Substitutions in a nanobody designed against a DUF433 domain-containing protein

The target is a bacterial DUF433 domain-containing protein.

Target sequence: MTKEYIEKRDGAYFIKGSRVSLDSIVYSFLEGVSPESIVQSFPVLTLEEVYGAITYYLANQTEIDDYLREGELLYEKLREASLKDNQSILEKVRKARQVTR

Starting nanobody (VHH), numbered sequentially along the chain: EVQLVESGGGLVQAGGSLRLFCAASGFTVSSSTVAWLRQAPGKRREWVALITTGGTTAYADSVKDRFTISRDNAKNTVSLQMNSLKPEDTAIYFCARHDDGFHWLWGQGTQVTVSS

Predicted starting complex, target first:
């Protein structure tokens, strides 16, 4: 068995040993951001861990794409519902979506 | 340790009612947005309902006026009252919470089967 980079916790995917979501790395990768630039945004991670996350995604694209789509749908519905409730929550969600995309 | 556990699923005849529960541990249900989703055999998981921290509810068009999401802070649960059930409502139902890390955490699901 080779080194494992991703763990699944509470139905979500994380870089093993960190609180960094696979979502964050995958969205940056799909926008064309280099692994070297990605790691600068996540100083808790090594470049190896960033490449490991990208490789995991490429090896499991259908599963991860479906998972990401579910989160995107829920984000859209949360945004619609929260416009009346809490502006600070909306700003946090917008920031996170910008970083993860 | 954060966990979501769904319960209340089962077999029910069309036109009947069923109430699902999402029990939370490791967080307070009023401090997070909680949602219900469902996945029918061979289909993608779809959104059903959500309740925000402020108490605002939202529903998918297909379940609007038949399903009601509610929150019980004393029991730390979120529930989904499902009325006028149809065979097309047959699915595994999941609850999910919005994490401070800006992603969603999921339970394992409960089966609902609506027979004709």

All structures and binding effects described here are predicted by computation, and none has been measured.

Trial 1. Leu50Lys + Trp104Ile + Leu105Asn is expected to reduce affinity relative to the starting nanobody, which serves as the reference until a variant improves on it. The substitutions put a charge in CDR2 and, in CDR3, remove an aromatic ring system and add a polar amide. Neither nanobody can be placed reliably on the target, so contacts cannot explain the difference.

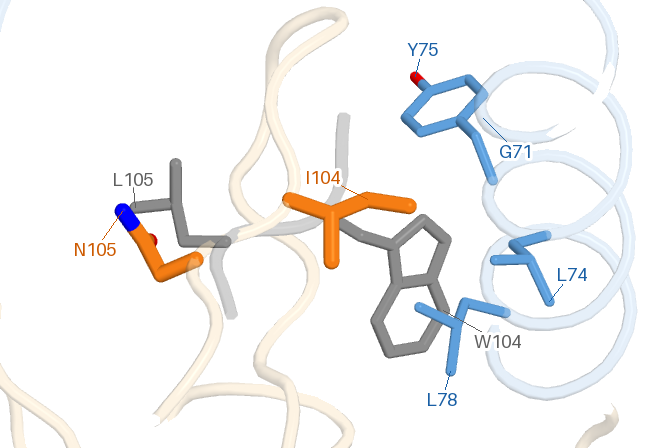
Trp104Ile + Leu105Asn near target Gly71, Leu74, Tyr75 and Leu78, with the earlier binder overlaid on the new pose (old side chains gray, new ones orange, target residues blue). Throughout, dashed lines are the polar contacts of just the one model drawn; only those that persist from model to model count as bonds in the text.

Trial 2. Thr52Ile + Gly54Ser + Leu105Met has a negative predicted effect. CDR2 loses a hydroxyl at position 52 and a flexible glycine at 54, while position 105 stays hydrophobic. The binding mode remains uncertain, leaving no contacts to interpret, and the starting sequence is kept.

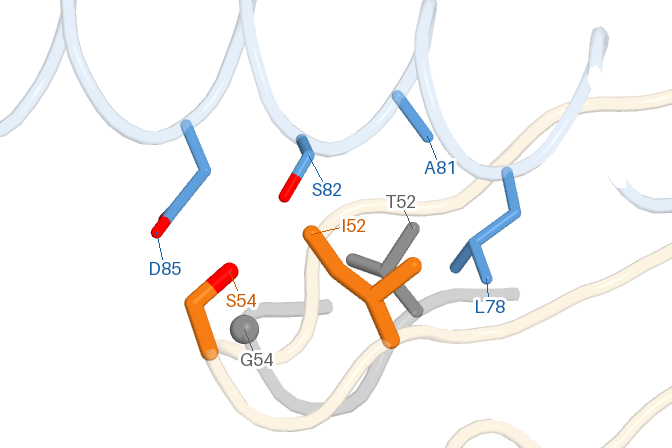
Thr52Ile + Gly54Ser beside target Leu78, Ala81, Ser82 and Asp85.

Trial 3. With Leu50Gly + Leu105Gly, the nanobody is less likely to bind, by the model. Two hydrophobic side chains are removed, which may cost packing surface and loosen the backbone. Without a dependable complex for either design, that reading is tentative.

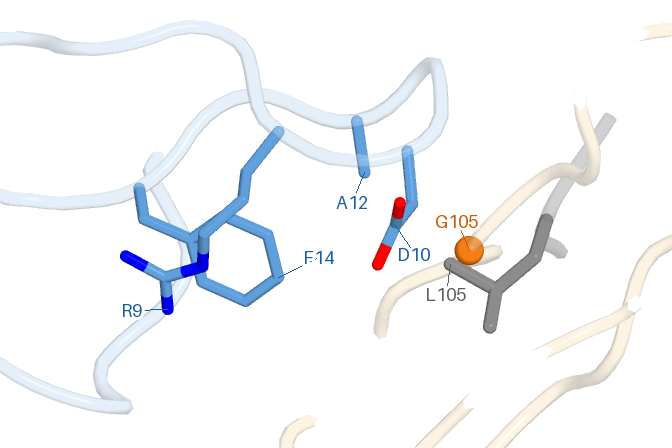
Leu105Gly beside target Arg9, Asp10, Ala12 and Phe14.

Trial 4. Trp104Phe is expected to enhance affinity greatly, and the variant becomes the reference. The nanobody now adopts a well-defined pose, in which Phe104 of CDR3 lies against Gly71, Leu74, Tyr75 and Leu78 on a target helix. Because glycine has no side chain, Gly71 probably leaves a hollow among its larger neighbors. A phenyl ring appears to suit this nonpolar site better than the bulkier indole of tryptophan.

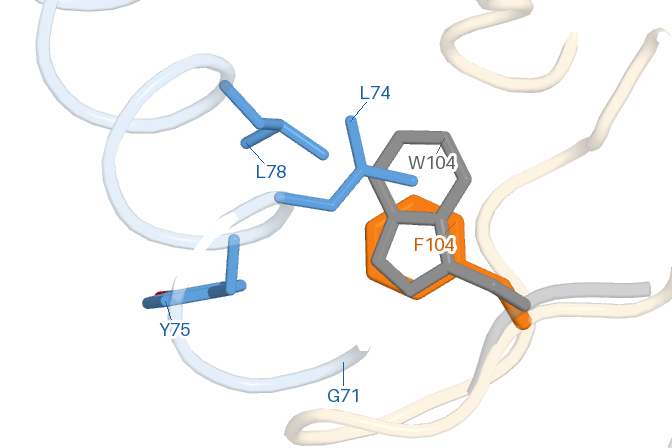
Trp104Phe with target Gly71, Leu74, Tyr75 and Leu78.

Trial 5. The predicted effect of Leu50Arg is strongly negative. In the reference, Leu50 of CDR2 rests against target Lys77, whose long side chain offers hydrocarbon surface as well as a charge. With arginine, the complex is no longer well defined. Loss of nonpolar packing is a plausible cause, and repulsion between the positive charges could add to it.

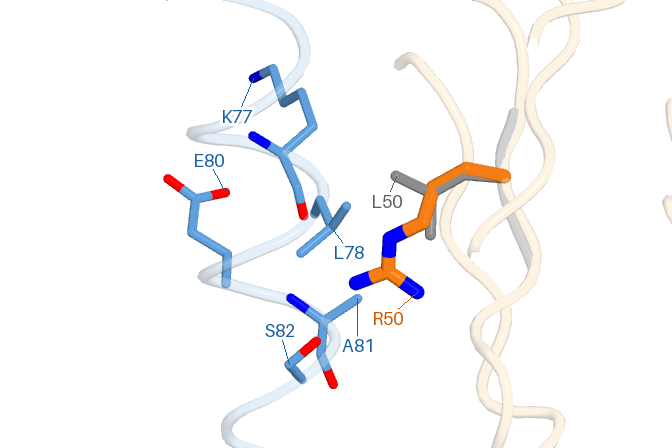
Leu50Arg overlaid on the reference pose, near target Lys77, Leu78, Glu80 and Ala81.

Trial 6. Thr33Ser + Ala35Leu has a positive predicted effect, and both CDR1 substitutions enter the reference. Each position keeps its partner, target Leu78 for residue 33 and target Leu74 for residue 35. Elsewhere, binder Trp106 gains packing against target Asp10, while binder Arg45 and Phe104 lose theirs against target Glu70 and Leu78, respectively. These mixed shifts do not readily explain the gain, and neither substitution can be credited alone.

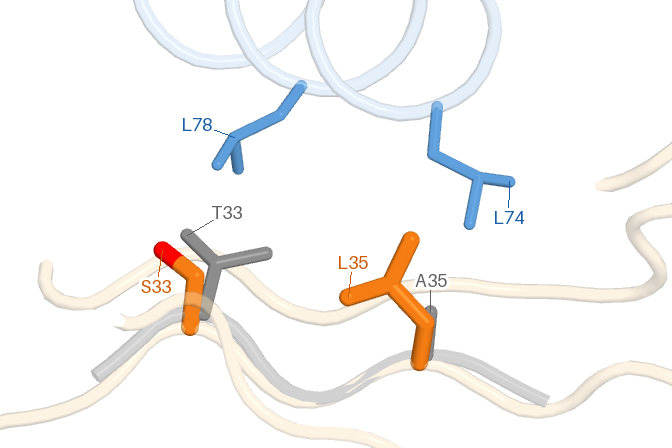
Thr33Ser + Ala35Leu with target Leu74 and Leu78.

Trial 7. Ser33Thr + His103Phe + Phe104Trp makes the nanobody far less likely to bind, by the model. In the reference, Ser33 touches target Leu78, His103 meets target Ala12, Phe14 and Ser21, and Phe104 sits on target Gly71, Leu74 and Tyr75. The variant has no reliable placement. Given trial 4, the return of tryptophan is a likely contributor, although the other two substitutions may also matter.

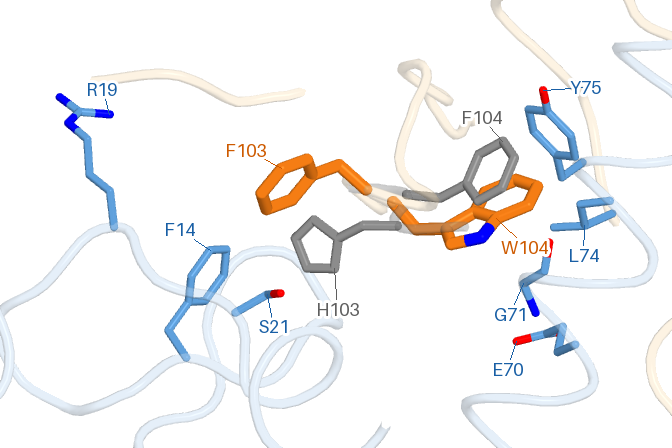
His103Phe + Phe104Trp overlaid on the reference pose, near target Phe14, Ser21, Gly71, Leu74 and Tyr75.

Trial 8. Leu35Ala + Thr56Ser + Asp99Val is expected to enhance affinity, and all three substitutions are carried forward. The restored Ala35 still contacts target Leu74. In CDR2, Ser56 keeps the hydrogen bond to target Asp85 but gives up threonine's packing against Ala81 and Lys84. Position 99 in CDR3 has no persistent target contact before or after, so any effect of removing its charge is probably indirect. The backbone of binder Thr57 gains a hydrogen bond to target Lys84, and binder Arg45 and Leu50 gain packing against target Glu70 and Leu78, respectively. Binder His103 loses its packing with target Ala12, as does Trp106 with target Asp10. The benefit may come from this resettling of the interface, but it cannot be assigned to one substitution.

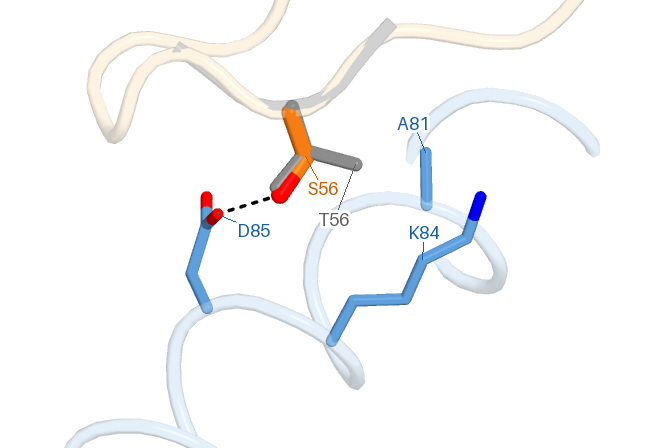
Thr56Ser with target Ala81, Lys84 and Asp85.

Trial 9. Phe102Leu has a large negative predicted effect. Leucine at this CDR3 position reaches the same target residues as phenylalanine, namely Tyr27, Glu72 and Tyr75, although binder Trp106 loses its packing against target Glu70. The two tyrosines probably pair better with a broad, flat ring than with a smaller branched side chain. Keeping the same neighbors does not ensure an equally good fit.

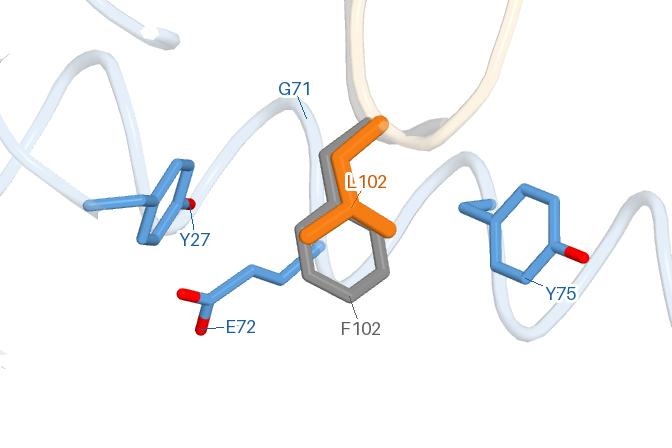
Phe102Leu with target Tyr27, Gly71, Glu72 and Tyr75.

Trial 10. Gly55Ile + Phe102Gly + Phe104Tyr is expected to reduce affinity sharply. Gly102 loses the ring's contacts with target Tyr27, Glu72 and Tyr75. Tyr104 stays on target Gly71 and Leu74 but exchanges packing against Tyr75 for a hydrogen bond to its backbone. In CDR2, residue 55 goes from grazing target Asp85 to forming a backbone hydrogen bond with it, Ser56 gains a bond to the backbone of target Ala81, and Thr57 loses its bond to target Lys84. Binder His103 gains packing against target Asp23, while binder Arg44 comes near the like-charged target Arg69. The added hydrogen bonds apparently fail to offset the lost aromatic packing and possible repulsion.

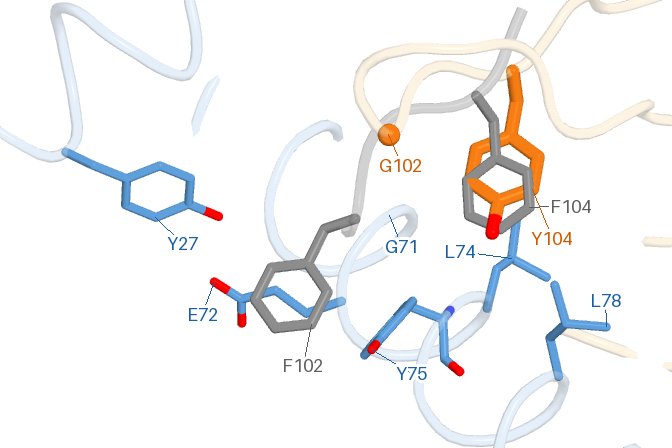
Phe102Gly + Phe104Tyr with target Tyr27, Gly71, Glu72, Leu74 and Tyr75.

Trial 11. By the model, the Ala96Val variant is much less likely to bind. This residue, at the base of CDR3, makes only marginal contact with target Leu74 as either alanine or valine. However, binder Ala35 and Trp106 both lose their packing against that leucine. The branched valine may crowd its neighbors and disturb the surface that receives Leu74.

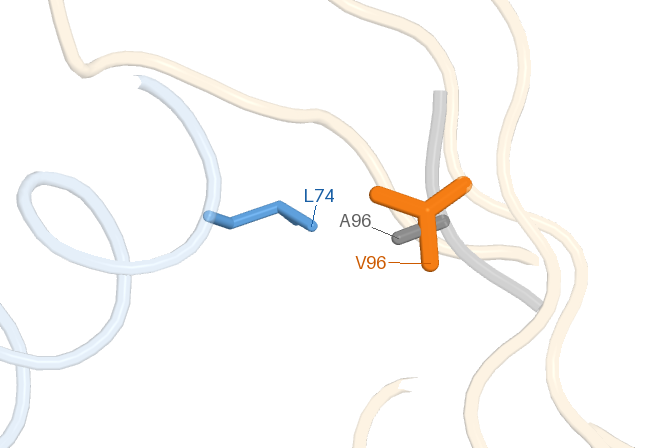
Ala96Val beside target Leu74.

Trial 12. For Ala96Tyr + Phe104Met + Leu105Ile, the predicted effect is strongly negative. In the reference, Ala96 lies at the edge of target Leu74, Phe104 covers target Gly71, Leu74 and Tyr75, and Leu105 meets target Asp10 and Phe14. No trustworthy complex emerges for the variant. Crowding at position 96 would agree with trial 11, but its effect cannot be separated from the loss of the ring at 104 or the altered branching at 105.

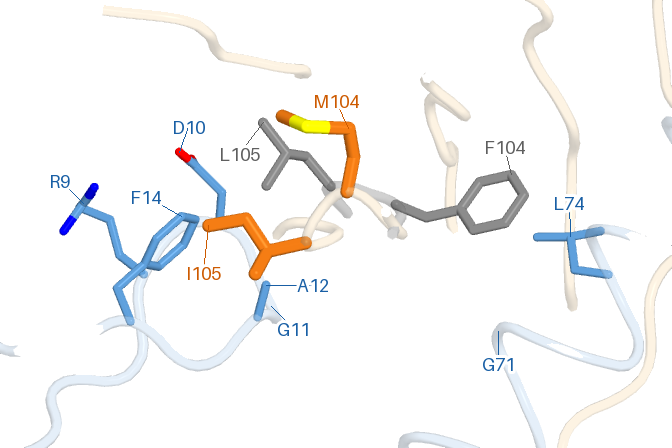
Phe104Met + Leu105Ile overlaid on the reference pose, near target Asp10, Phe14, Gly71 and Leu74.

Trial 13. Ser33Gln + Ala35Arg is expected to reduce affinity substantially. The small CDR1 side chains of the reference, Ser33 and Ala35, contact target Leu78 and Leu74, respectively, whereas the variant's position on the target is uncertain. Size alone is an incomplete explanation, since Leu35 is accommodated in trial 6. More likely, long polar or charged side chains are poorly suited to this hydrophobic face of the helix.

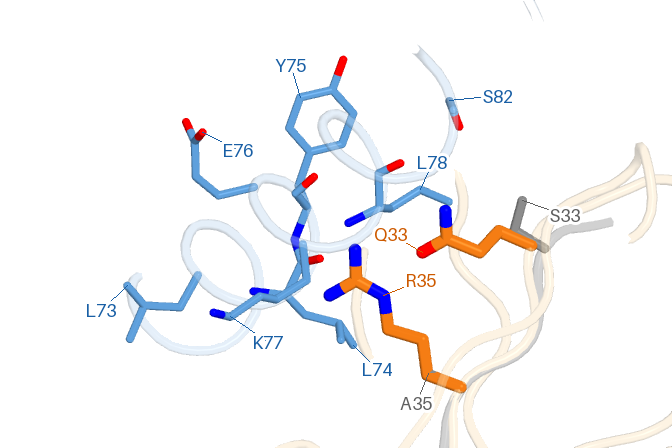
Ser33Gln + Ala35Arg overlaid on the reference pose, near target Leu74, Tyr75, Lys77 and Leu78.

Trial 14. Thr57Asp + Phe104Leu + Leu105His leaves the nanobody far less likely to bind, by the model. The substitutions affect the CDR2 residue whose backbone bonds to target Lys84, the ring on target Gly71, Leu74 and Tyr75, and the leucine against target Asp10 and Phe14. The variant lacks a clear binding mode. Poorer hydrophobic packing by CDR3 is a reasonable explanation, though the new charge at 57 may contribute.

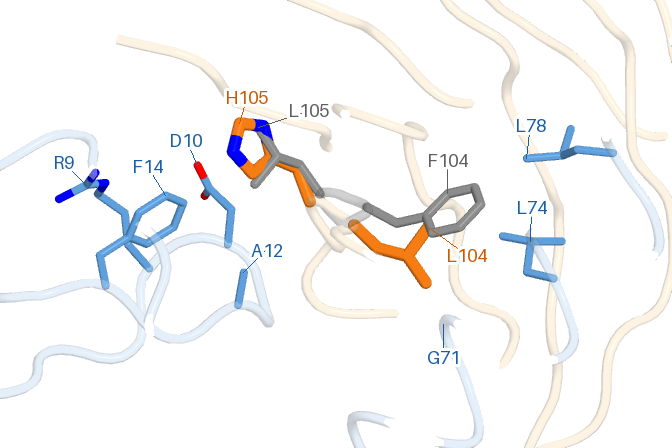
Phe104Leu + Leu105His with target Asp10, Phe14, Gly71, Leu74 and Leu78.

Trial 15. Ser33Tyr + Thr52Leu has a strongly negative predicted effect. Tyr33 keeps the contact with target Leu78. In the reference, Thr52 lies against target Leu78 and Ala81 and hydrogen-bonds to Asp85; Leu52 touches Ala81 and Asp85 but has no hydroxyl to offer. The backbone hydrogen bonds from binder Gly54 to target Asp85 and from binder Thr57 to target Lys84 also disappear. Binder Leu50 gains packing against target Ala81, while Trp106 loses it against target Glu70. Disruption of the polar network of CDR2 is a likely cause, although the bulk of Tyr33 cannot be excluded.

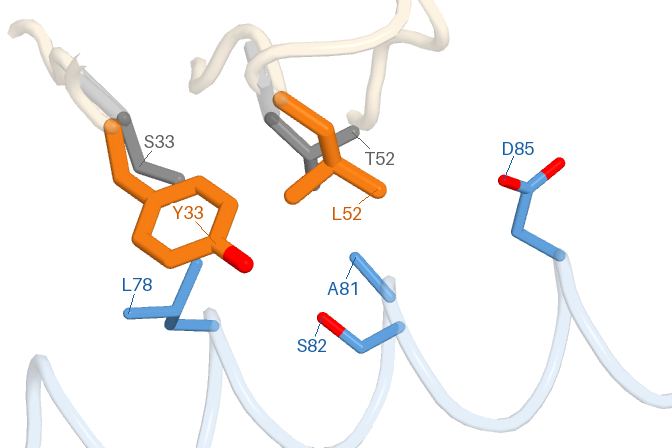
Ser33Tyr + Thr52Leu with target Leu78, Ala81, Ser82 and Asp85.

Trial 16. Leu50Gln is expected to reduce affinity greatly. Leu50 of the reference sits against target Lys77 and Leu78, and with glutamine the nanobody can no longer be placed with confidence. Since glutamine is neutral, charge repulsion cannot explain both this result and trial 5. A need for hydrophobic packing fits both, and is consistent with the lysine and glycine variants in trials 1 and 3.

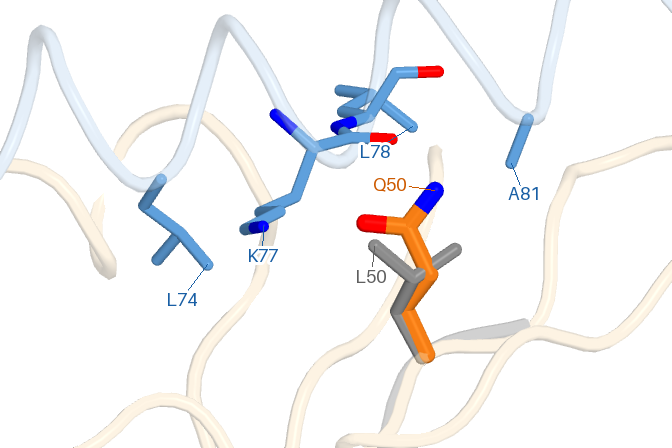
Leu50Gln overlaid on the reference pose, near target Leu74, Lys77, Leu78 and Ala81.

The best design overall is the reference established in trial 8. It differs from the starting nanobody by Thr33Ser + Thr56Ser + Asp99Val + Trp104Phe and is far more likely to bind, by the model.

Final sequence: EVQLVESGGGLVQAGGSLRLFCAASGFTVSSSSVAWLRQAPGKRREWVALITTGGSTAYADSVKDRFTISRDNAKNTVSLQMNSLKPEDTAIYFCARHVDGFHFLWGQGTQVTVSS

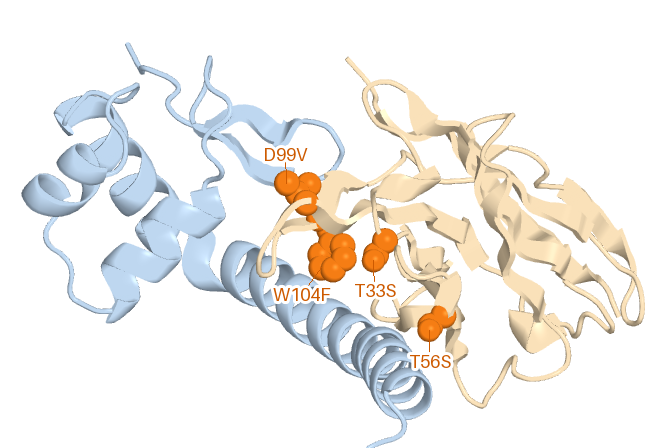
The whole final complex, with the target in pale blue, the binder in pale orange and the side chains that differ from the start as orange spheres.

Against this target, the predictions favor a binder that covers the helical face formed by Gly71, Leu74, Tyr75 and Leu78 with closely fitted nonpolar side chains. Single substitutions give the clearest support to binder Phe104 over target Gly71, Phe102 against target Tyr27 and Tyr75, Leu50 against target Lys77 and Leu78, and a small Ala96 near target Leu74. Binder Ser33, Ala35, Leu37, Trp47, His98 and Trp106 complete this surface, with leucine also accommodated at 35.

Around that core, the favored design supplies polar partners. The hydroxyl-bearing Thr52 and Ser56 and the backbone of Gly54 hydrogen-bond to target Asp85, and the Thr57 backbone bonds to target Lys84. Framework Arg44 and Arg45, which no trial varies, form salt bridges with target Asp66 and Glu70. Toward the target's N-terminus, binder His103 hydrogen-bonds to Asp23, binder His103 and Leu105 cover Phe14, and the binder's Trp106 backbone pairs with that of Asp10.

The predictions argue against polar or charged residues at binder position 50, added bulk at 96, loss of the ring at 102 and tryptophan at 104. On the weaker evidence of combined substitutions, they also disfavor other replacements for Phe104 or Leu105, long polar side chains at 33 and 35, and removal of the hydroxyl at 52.